# Mutational analysis of a minibinder against a bacterial nucleotidyltransferase family protein

The target was a nucleotidyltransferase family protein from Bacteria.

Target sequence: MRIHHELDLLRVVKEDRWMMNILAAVRDLHLPDSWVCAGFVRSKVWDVQHGFTERTPLGDVDVIYYDPDDIREEVEKSWEAQLRSTAPSVPWSVKNQARMHTVNGLAPYSSSTDGMSKFPETATALGLAMDEYGELRLAAPHGVSDALELTVRPSPHFRANSQLHPIYEARVAGKNWQAVWDQLQVLSVREN

Starting binder sequence: MTKEELEEIFEELMTKFDDEEFEKYIEYMFEEAKEEGGDTEEVKEVIEEMKEKYNIYKELRKLN

The predicted pose of the binder on its target:
């Protein structure tokens, strides 16, 4: 295992030109409270911890932001189109966290990190952003330990809400991450 | 079919459906309930709960 803490995580990302180009592209949109998150960060950590020398392909590159003043979904698609014009091979997904509570009947999120904290797994609740000087910032509402230690477990939000338990189980079964990263320990909602 | 039975069946099948299959399952369950004695409020409530839960799953399926 080559990543032992947050500083190691930031170092391996800074050495990855593909990730740095993606982070810079998102920064240049100047979206409020924006992060590249979820599998973008998590898969890099898992690749490095497994000693992979080539990137495991991502189905999506998940971008989140927080703009309560314009929650129209077509605005998200417009941002995706702008990103696609500069990086057409990247499978962009852009979601305004200010509208995502409407999907699940929750109280509105207060920030992008608040929305991220309610992702299904602690290891998925990770985000990166780049500032104007090219320096990285990490969002880790549940810490980095589960991702670094190859543990897949439900986030506190999913663990605490029994109606979400089948959704967590369905997601981890459907994703089948152990087929790629065979050292992962995937916990059921009961094992956490 | 009781509410609990409908919920159990849904949870077994949720990861097996694509979006079109889910819509057809909902239509089937609604028509079955209607044929058995009419369209009760309890059945409608269960169907709405299933739709909400499937929508959450569908959006989370998109999250990498």
């Amino acid at each position: 295992m080559r990543i032992h803490h947050e500083l190691d995580l930031l170092r391996v990302v800074k050495e990855d030109r593909w990730m740095m180009n993606i982070l810079a592209a998102v920064r240049d949109l100047h979206l409020p409270d924006s992060w590249v998150c979820a599998g973008f960060v998590r898969s890099k950590v898992w690749d490095v911890q497994h000693g992979f020398t080539e990137r495991t392909p991502l189905g999506d590159v998940d971008v989140i932001y927080y703009d309560p003043d314009d929650i129209r979904e077509e605005v998200e698609k417009s941002w995706e189109a702008q990103l696609r014009s500069t990086a057409p091979s990247v499978p962009w997904s852009v979601k305004n966290q200010a509208r995502m509570h409407t999907v699940n009947g929750l109280a509105p999120y207060s920030s992008s990190t608040d929305g991220m904290s309610k992702f299904p797994e602690t290891a998925t609740a990770l985000g990166l952003a780049m500032d104007e000087y090219g320096e990285l910032r990490l969002a880790a509402p549940h810490g980095v330990s589960d991702a670094l230690e190859l543990t897949v477990r439900p986030s506190p939000h999913f663990r605490a809400n029994s109606q979400l338990h089948p959704i967590y189980e369905a997601r981890v079964a459907g994703k089948n991450w152990q087929a790629v990263w065979d050292q992962l320990q995937v916990l059921s909602v009961r094992e956490n | 079919m009781t509410k609990e039975e409908l919920e159990e069946i849904f949870e077994e099948l949720m990861t097996k459906f694509d979006d079109e299959e889910f819509e057809k399952y909902i239509e089937y369950m609604f028509e079955e309930a209607k044929e058995e004695g009419g369209d009760t409020e309890e059945v409608k409530e269960v169907i709405e709960e299933m739709k909400e839960k499937y929508n959450i799953y569908k959006e989370l399926r998109k999250l990498n």

All structures and binding effects described here are computed estimates, which only experiments could confirm.

(1) The first round paired I56S with Y57I, and predicted binding decreased. In the binder's third helix, Ile56 had rested against target Asn104 and Ile167, and Tyr57 against Ile167 and Ala170. The variant could not be placed on the target with confidence. Both substitutions reduced the side chain, which may have left Ile167 poorly covered. The starting design remained the baseline.

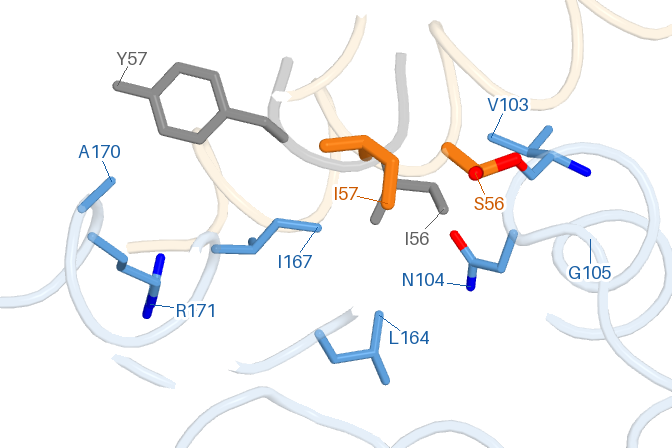
I56S and Y57I near target Asn104, Ile167 and Ala170, with old side chains in gray, new ones in orange and target residues in blue. In every panel, a dashed line is a polar contact in that particular model; a bond that most other predictions lack is treated as absent in the text.

(2) In the E11V variant, predicted recognition of the target was better. Glu11, in the binder's first helix, had touched only target Pro166, whereas valine also reached Glu169 and Ala170. A small nonpolar group plausibly suits this patch better than a carboxylate near another glutamate. Binder Glu7 and Phe10 also settled onto Pro166 and Lys3 formed a hydrogen bond with target Ser162, although binder Met14 left Pro166 and Ile167. This variant became the baseline.

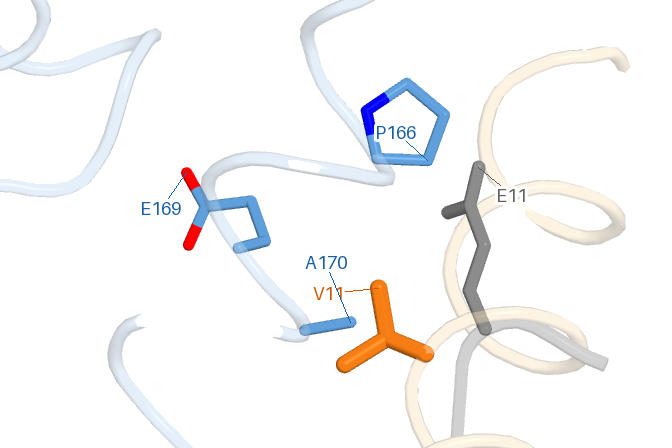
E11V beside target Pro166, Glu169 and Ala170, with the old binder laid onto the new pose.

(3) E7F and N64S together tended to improve modelled binding. Phe7 gave up the glutamate's salt bridge with target Arg190 but spread its ring over His165, Pro166, Glu169 and Arg190. At the binder's C terminus, Ser64 kept its backbone hydrogen bonds to target Arg42, Asp62 and Arg171. It exchanged the asparagine's bond to the Asp60 backbone for bonds to the Gly39 backbone and Asp62. Either broader packing or the short hydroxyl's fit could explain the gain. Both mutations were carried forward.

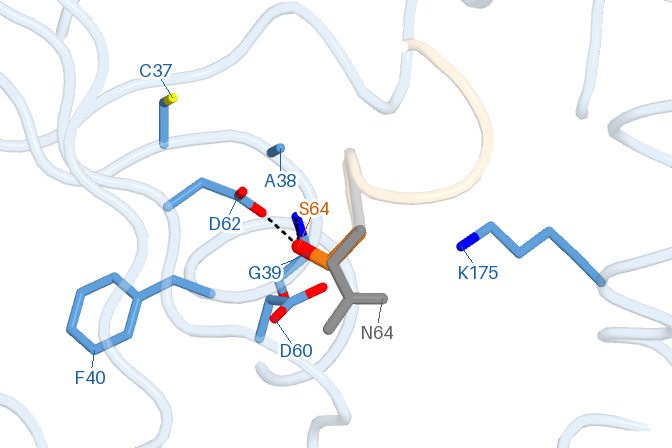
N64S among target Gly39, Asp60 and Asp62.

(4) Combining K53Y with L63M was harmful to predicted binding. Binder Lys53 had hydrogen-bonded to target Gln163 and lain along Pro166 and Ile167. Tyrosine bonded to the Gln163 backbone and kept Ile167, but lost Pro166. In the binder's tail, Met63 retained the leucine's contacts with target Ala38 and Phe119 while trading Asp62 for Pro120. Binder Phe7 and Phe10 also came off Pro166, a loss that may have outweighed new bonds between Ser64 and target Asp60. The baseline was kept.

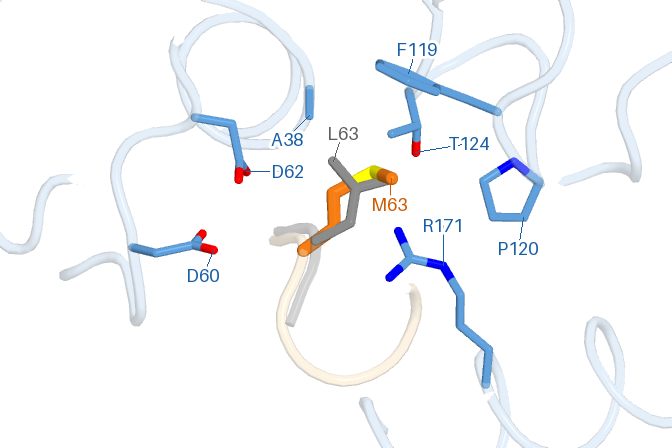
L63M near target Ala38, Asp62, Phe119 and Pro120.

(5) For the variant with I56T and L63Y, predicted affinity declined sharply, and no reliable complex emerged. Binder Leu63 had fitted against target Ala38, Asp62 and Phe119, with its backbone bonded to Arg171 and Lys175. Tyrosine may be too large for that site, while threonine offers less nonpolar surface than Ile56 did to target Asn104 and Ile167. Neither mutation was retained.

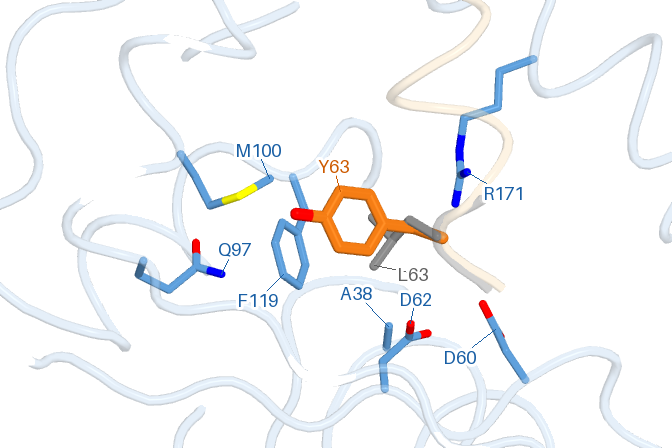
L63Y near target Ala38, Asp62, Phe119 and Arg171.

(6) With F7T and K53F, the modelled complex was likely looser than the baseline's. Of the target residues that Phe7 had covered, threonine reached only Pro166. Phe53, whose ring has no hydrogen-bonding group, still touched target Gln163 but lost the lysine's bond to it and the packing on Pro166 and Ile167. Both positions thus covered less of the same helix, a plausible cause of the decline. The pair was discarded.

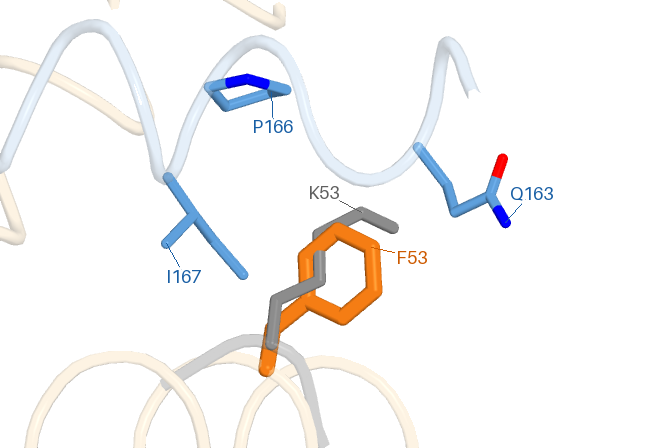
K53F beside target Gln163, Pro166 and Ile167.

(7) Pairing V11N with L63Y brought a large decrease in predicted binding, with no dependable placement of the binder. Asparagine put a polar amide where Val11 had met target Pro166, Glu169 and Ala170. The resemblance to round 5 cast suspicion on binder Tyr63, although it was not tested alone. The baseline stood.

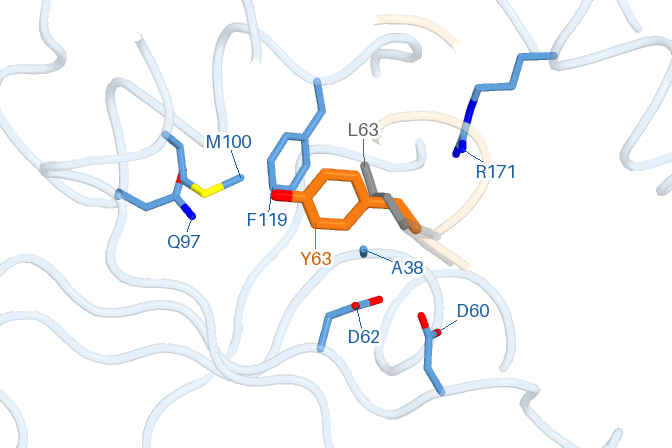
L63Y with target Ala38, Asp60, Asp62 and Phe119.

(8) In the variant carrying F10L and N55K, computed recognition was better. Leu10 lay against target Pro166 as phenylalanine had, and neither residue at binder position 55 touched the target consistently. Binder Met14 and Lys53 even lost their contacts with Pro166, so the contacts did not explain the gain. This variant became the baseline.

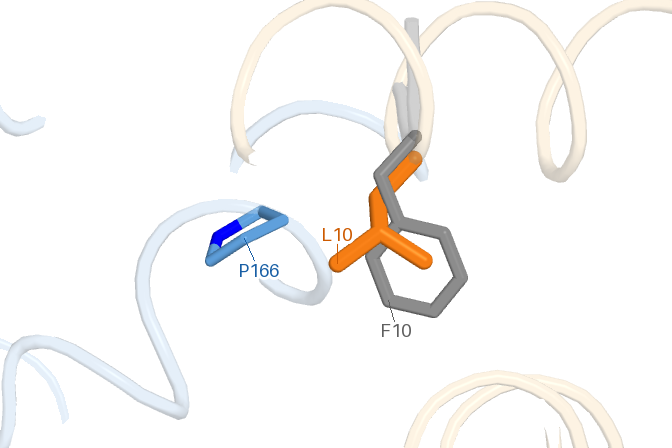
F10L beside target Pro166.

(9) E59W together with S64N greatly worsened predicted binding. Binder Glu59 had rested on target Met100 and Val103, whereas the bulky tryptophan reached Ile64, Lys95, Met100 and Phe119. The binder shifted, moving Phe7 off target His165 and Pro166 and breaking the salt bridge between binder Glu4 and target Arg190. Asn64 lacked the serine's side-chain bonds to target Gly39 and Asp62 and its backbone bond to Arg171. Since earlier designs had accommodated asparagine, tryptophan was the likelier cause of the shift. Both were dropped.

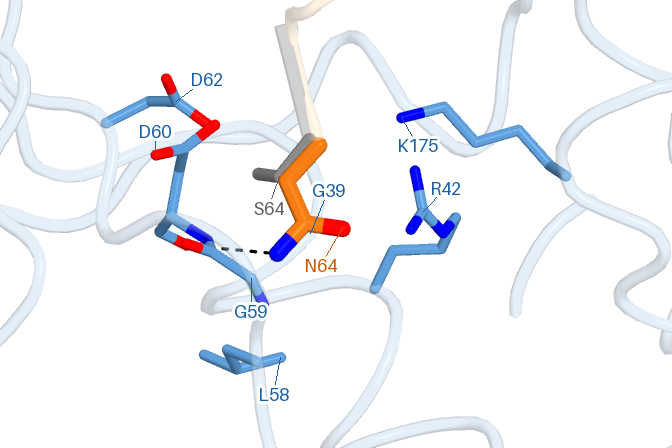
S64N near target Gly39, Arg42, Asp60 and Asp62.

(10) R61W with K62Y was very harmful to predicted binding and left the binder's position uncertain. At the end of the third helix, Arg61 had bonded through its backbone to target Lys175, while Lys62 only grazed target Asp60 and Asp62. Replacing flexible, positive side chains with large rings may have crowded the tail or removed a favorable attraction to those aspartates. The baseline was unchanged.

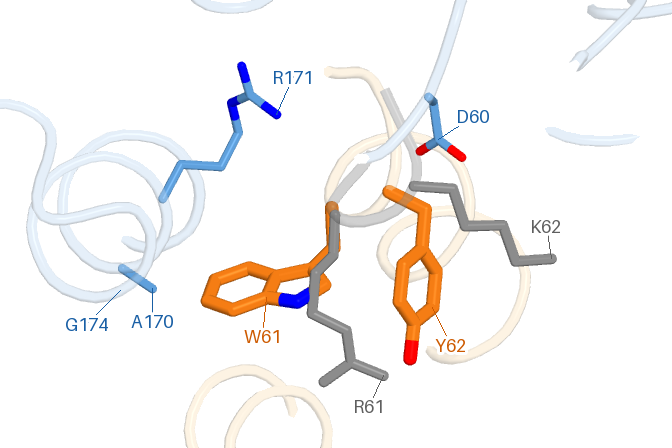
R61W and K62Y near target Asp60, Ala170, Arg171 and Gly174.

(11) For the variant with K53Q and R61K, predicted affinity improved. Lys53 had by now merely leaned on target Gln163, whereas glutamine hydrogen-bonded to its backbone. Lys61 preserved the positive charge and the backbone bond to target Lys175, and binder Met14 regained target Pro166. The new bond may have helped, but Tyr53 had made a similar one in the poorer variant of round 4. Both mutations entered the baseline.

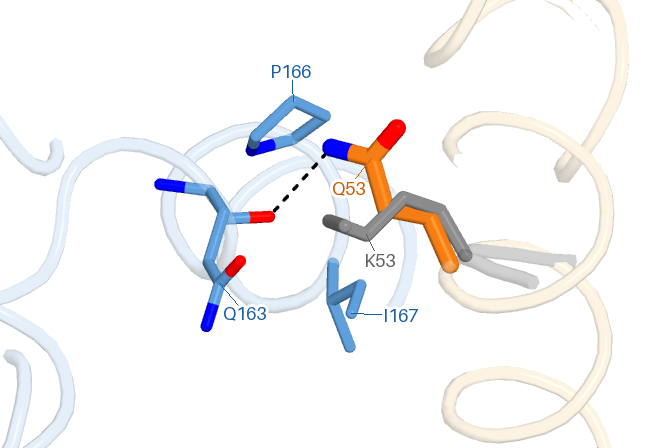
K53Q beside target Gln163, Pro166 and Ile167.

(12) The complex bearing F7A and S64M was predicted to be looser than the baseline's. Alanine scarcely reached target Pro166, where Phe7 had also covered His165, Glu169 and Val189. Met64 lay along target Leu58, Gly59 and Asp60, but lost the serine's side-chain hydrogen bonds and its backbone bond to Arg171. Lost packing, lost polar anchoring or both could account for the result. Neither mutation was kept.

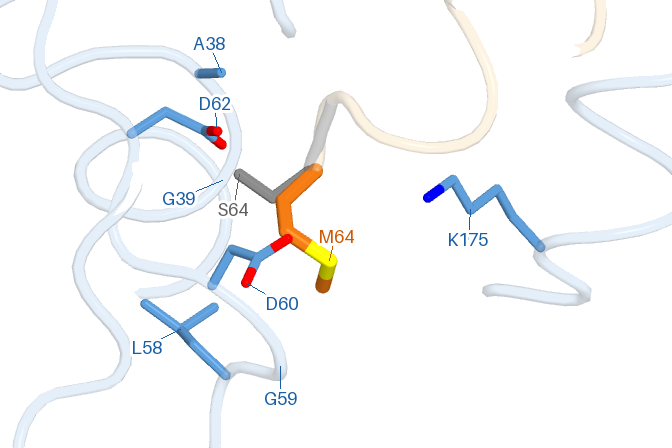
S64M near target Gly39, Leu58, Gly59, Asp60 and Asp62.

(13) K3A with L60F produced essentially no change in predicted binding. Binder position 3 had no persistent target contact before or after. Phe60 preserved the leucine's packing on target Pro120 and Phe158 and its backbone bond to Arg171, while adding Leu106 and Phe119. This hydrophobic site apparently had room for a ring, with no evident benefit. The baseline was retained.

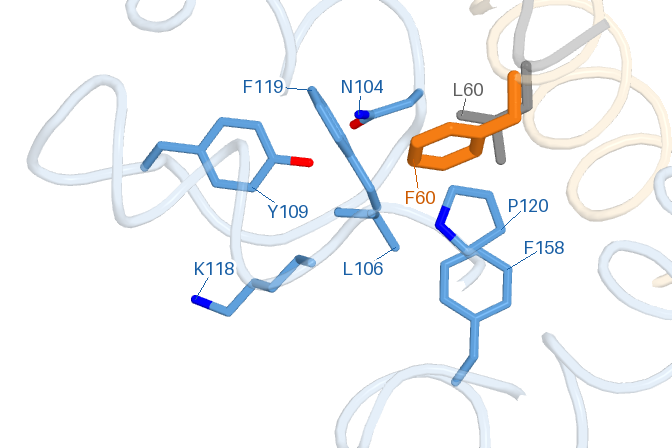
L60F among target Leu106, Phe119, Pro120 and Phe158.

(14) In the variant with Y57V and E59I, predicted recognition was much poorer. Val57 only brushed target Ile167 and no longer reached Ala170, while Ile59 kept Val103 but exchanged Met100 for Asn104. The Glu4 salt bridge and the bond from binder Lys61 to target Lys175 disappeared, and binder Lys62 approached the like-charged target Lys95. As in round 1, shrinking Tyr57 may have removed important support, though its partner mutation could also have contributed. The pair was discarded.

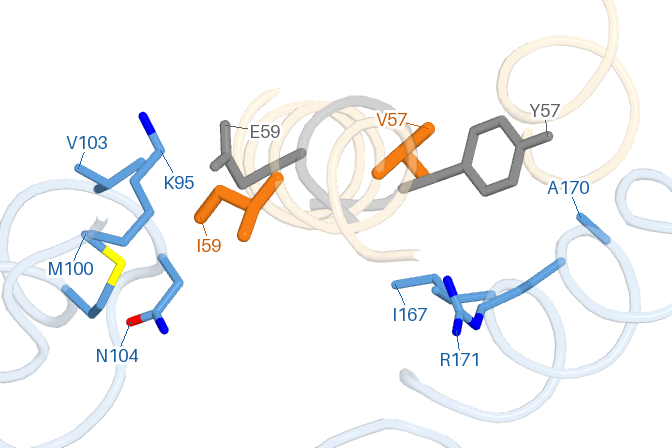
E59I and Y57V near target Met100, Val103, Asn104, Ile167 and Ala170.

(15) T15I combined with L60F left modelled binding about the same. Ile15 kept the threonine's contact with target Ala170 and added Ala173, and Phe60 again extended to target Leu106 and Phe119. As in round 13, additional nonpolar contact brought no clear advantage, and the baseline stayed.

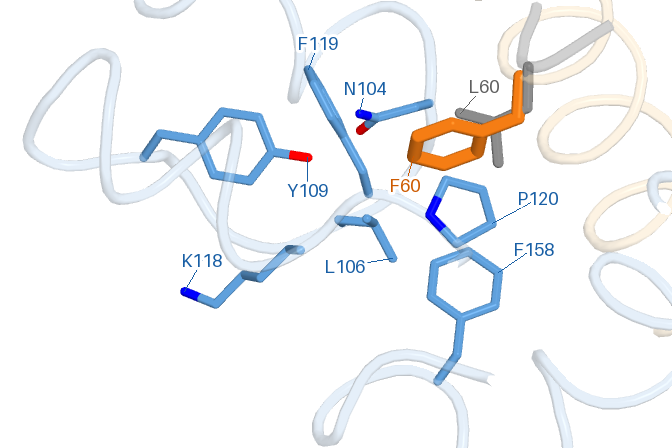
L60F with target Leu106, Phe119, Pro120 and Phe158.

The best design overall was that of round 11, carrying E7F, F10L, E11V, K53Q, N55K, R61K and N64S. It had a confidently modelled interface and was predicted to bind far better than the starting design.

Final binder sequence: MTKEELFEILVELMTKFDDEEFEKYIEYMFEEAKEEGGDTEEVKEVIEEMKEQYKIYKELKKLS

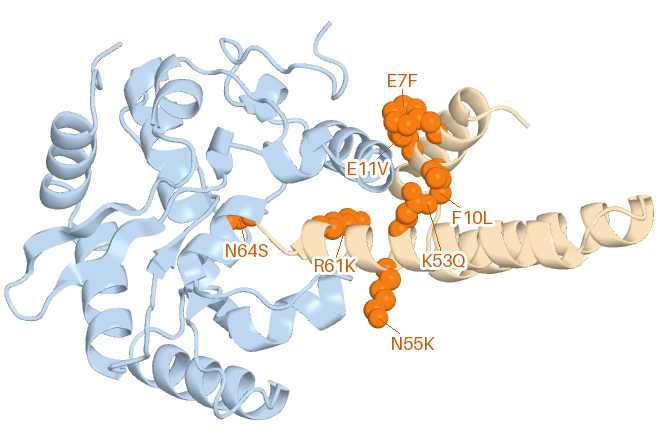
The whole final complex, with the target in pale blue, the binder in pale orange and side chains that differ from the start as orange spheres.

The predictions favored a binder that covers the target helix around Pro166, Ile167 and Ala170 with nonpolar side chains. On the first helix, this meant an aromatic ring at position 7 and a small hydrophobic residue at 11, supported by Leu10, Met14 and the salt bridge from Glu4 to target Arg190. On the third, it meant Ile56 and Tyr57 against target Ile167, with a hydrogen-bonding glutamine at 53 and either leucine or phenylalanine at 60. In the tail, the predictions favored Leu63 against target Ala38 and Phe119, a short hydroxyl at 64, and a backbone positioned to bond with target Arg42, Asp62, Arg171 and Lys175. They disfavored smaller residues at binder positions 7, 56 and 57, polar residues at 11, and large aromatics at 53, 59 and 61 to 63. Only E11V was tested alone, so the other preferences remain inferences from modelled contacts and paired mutations.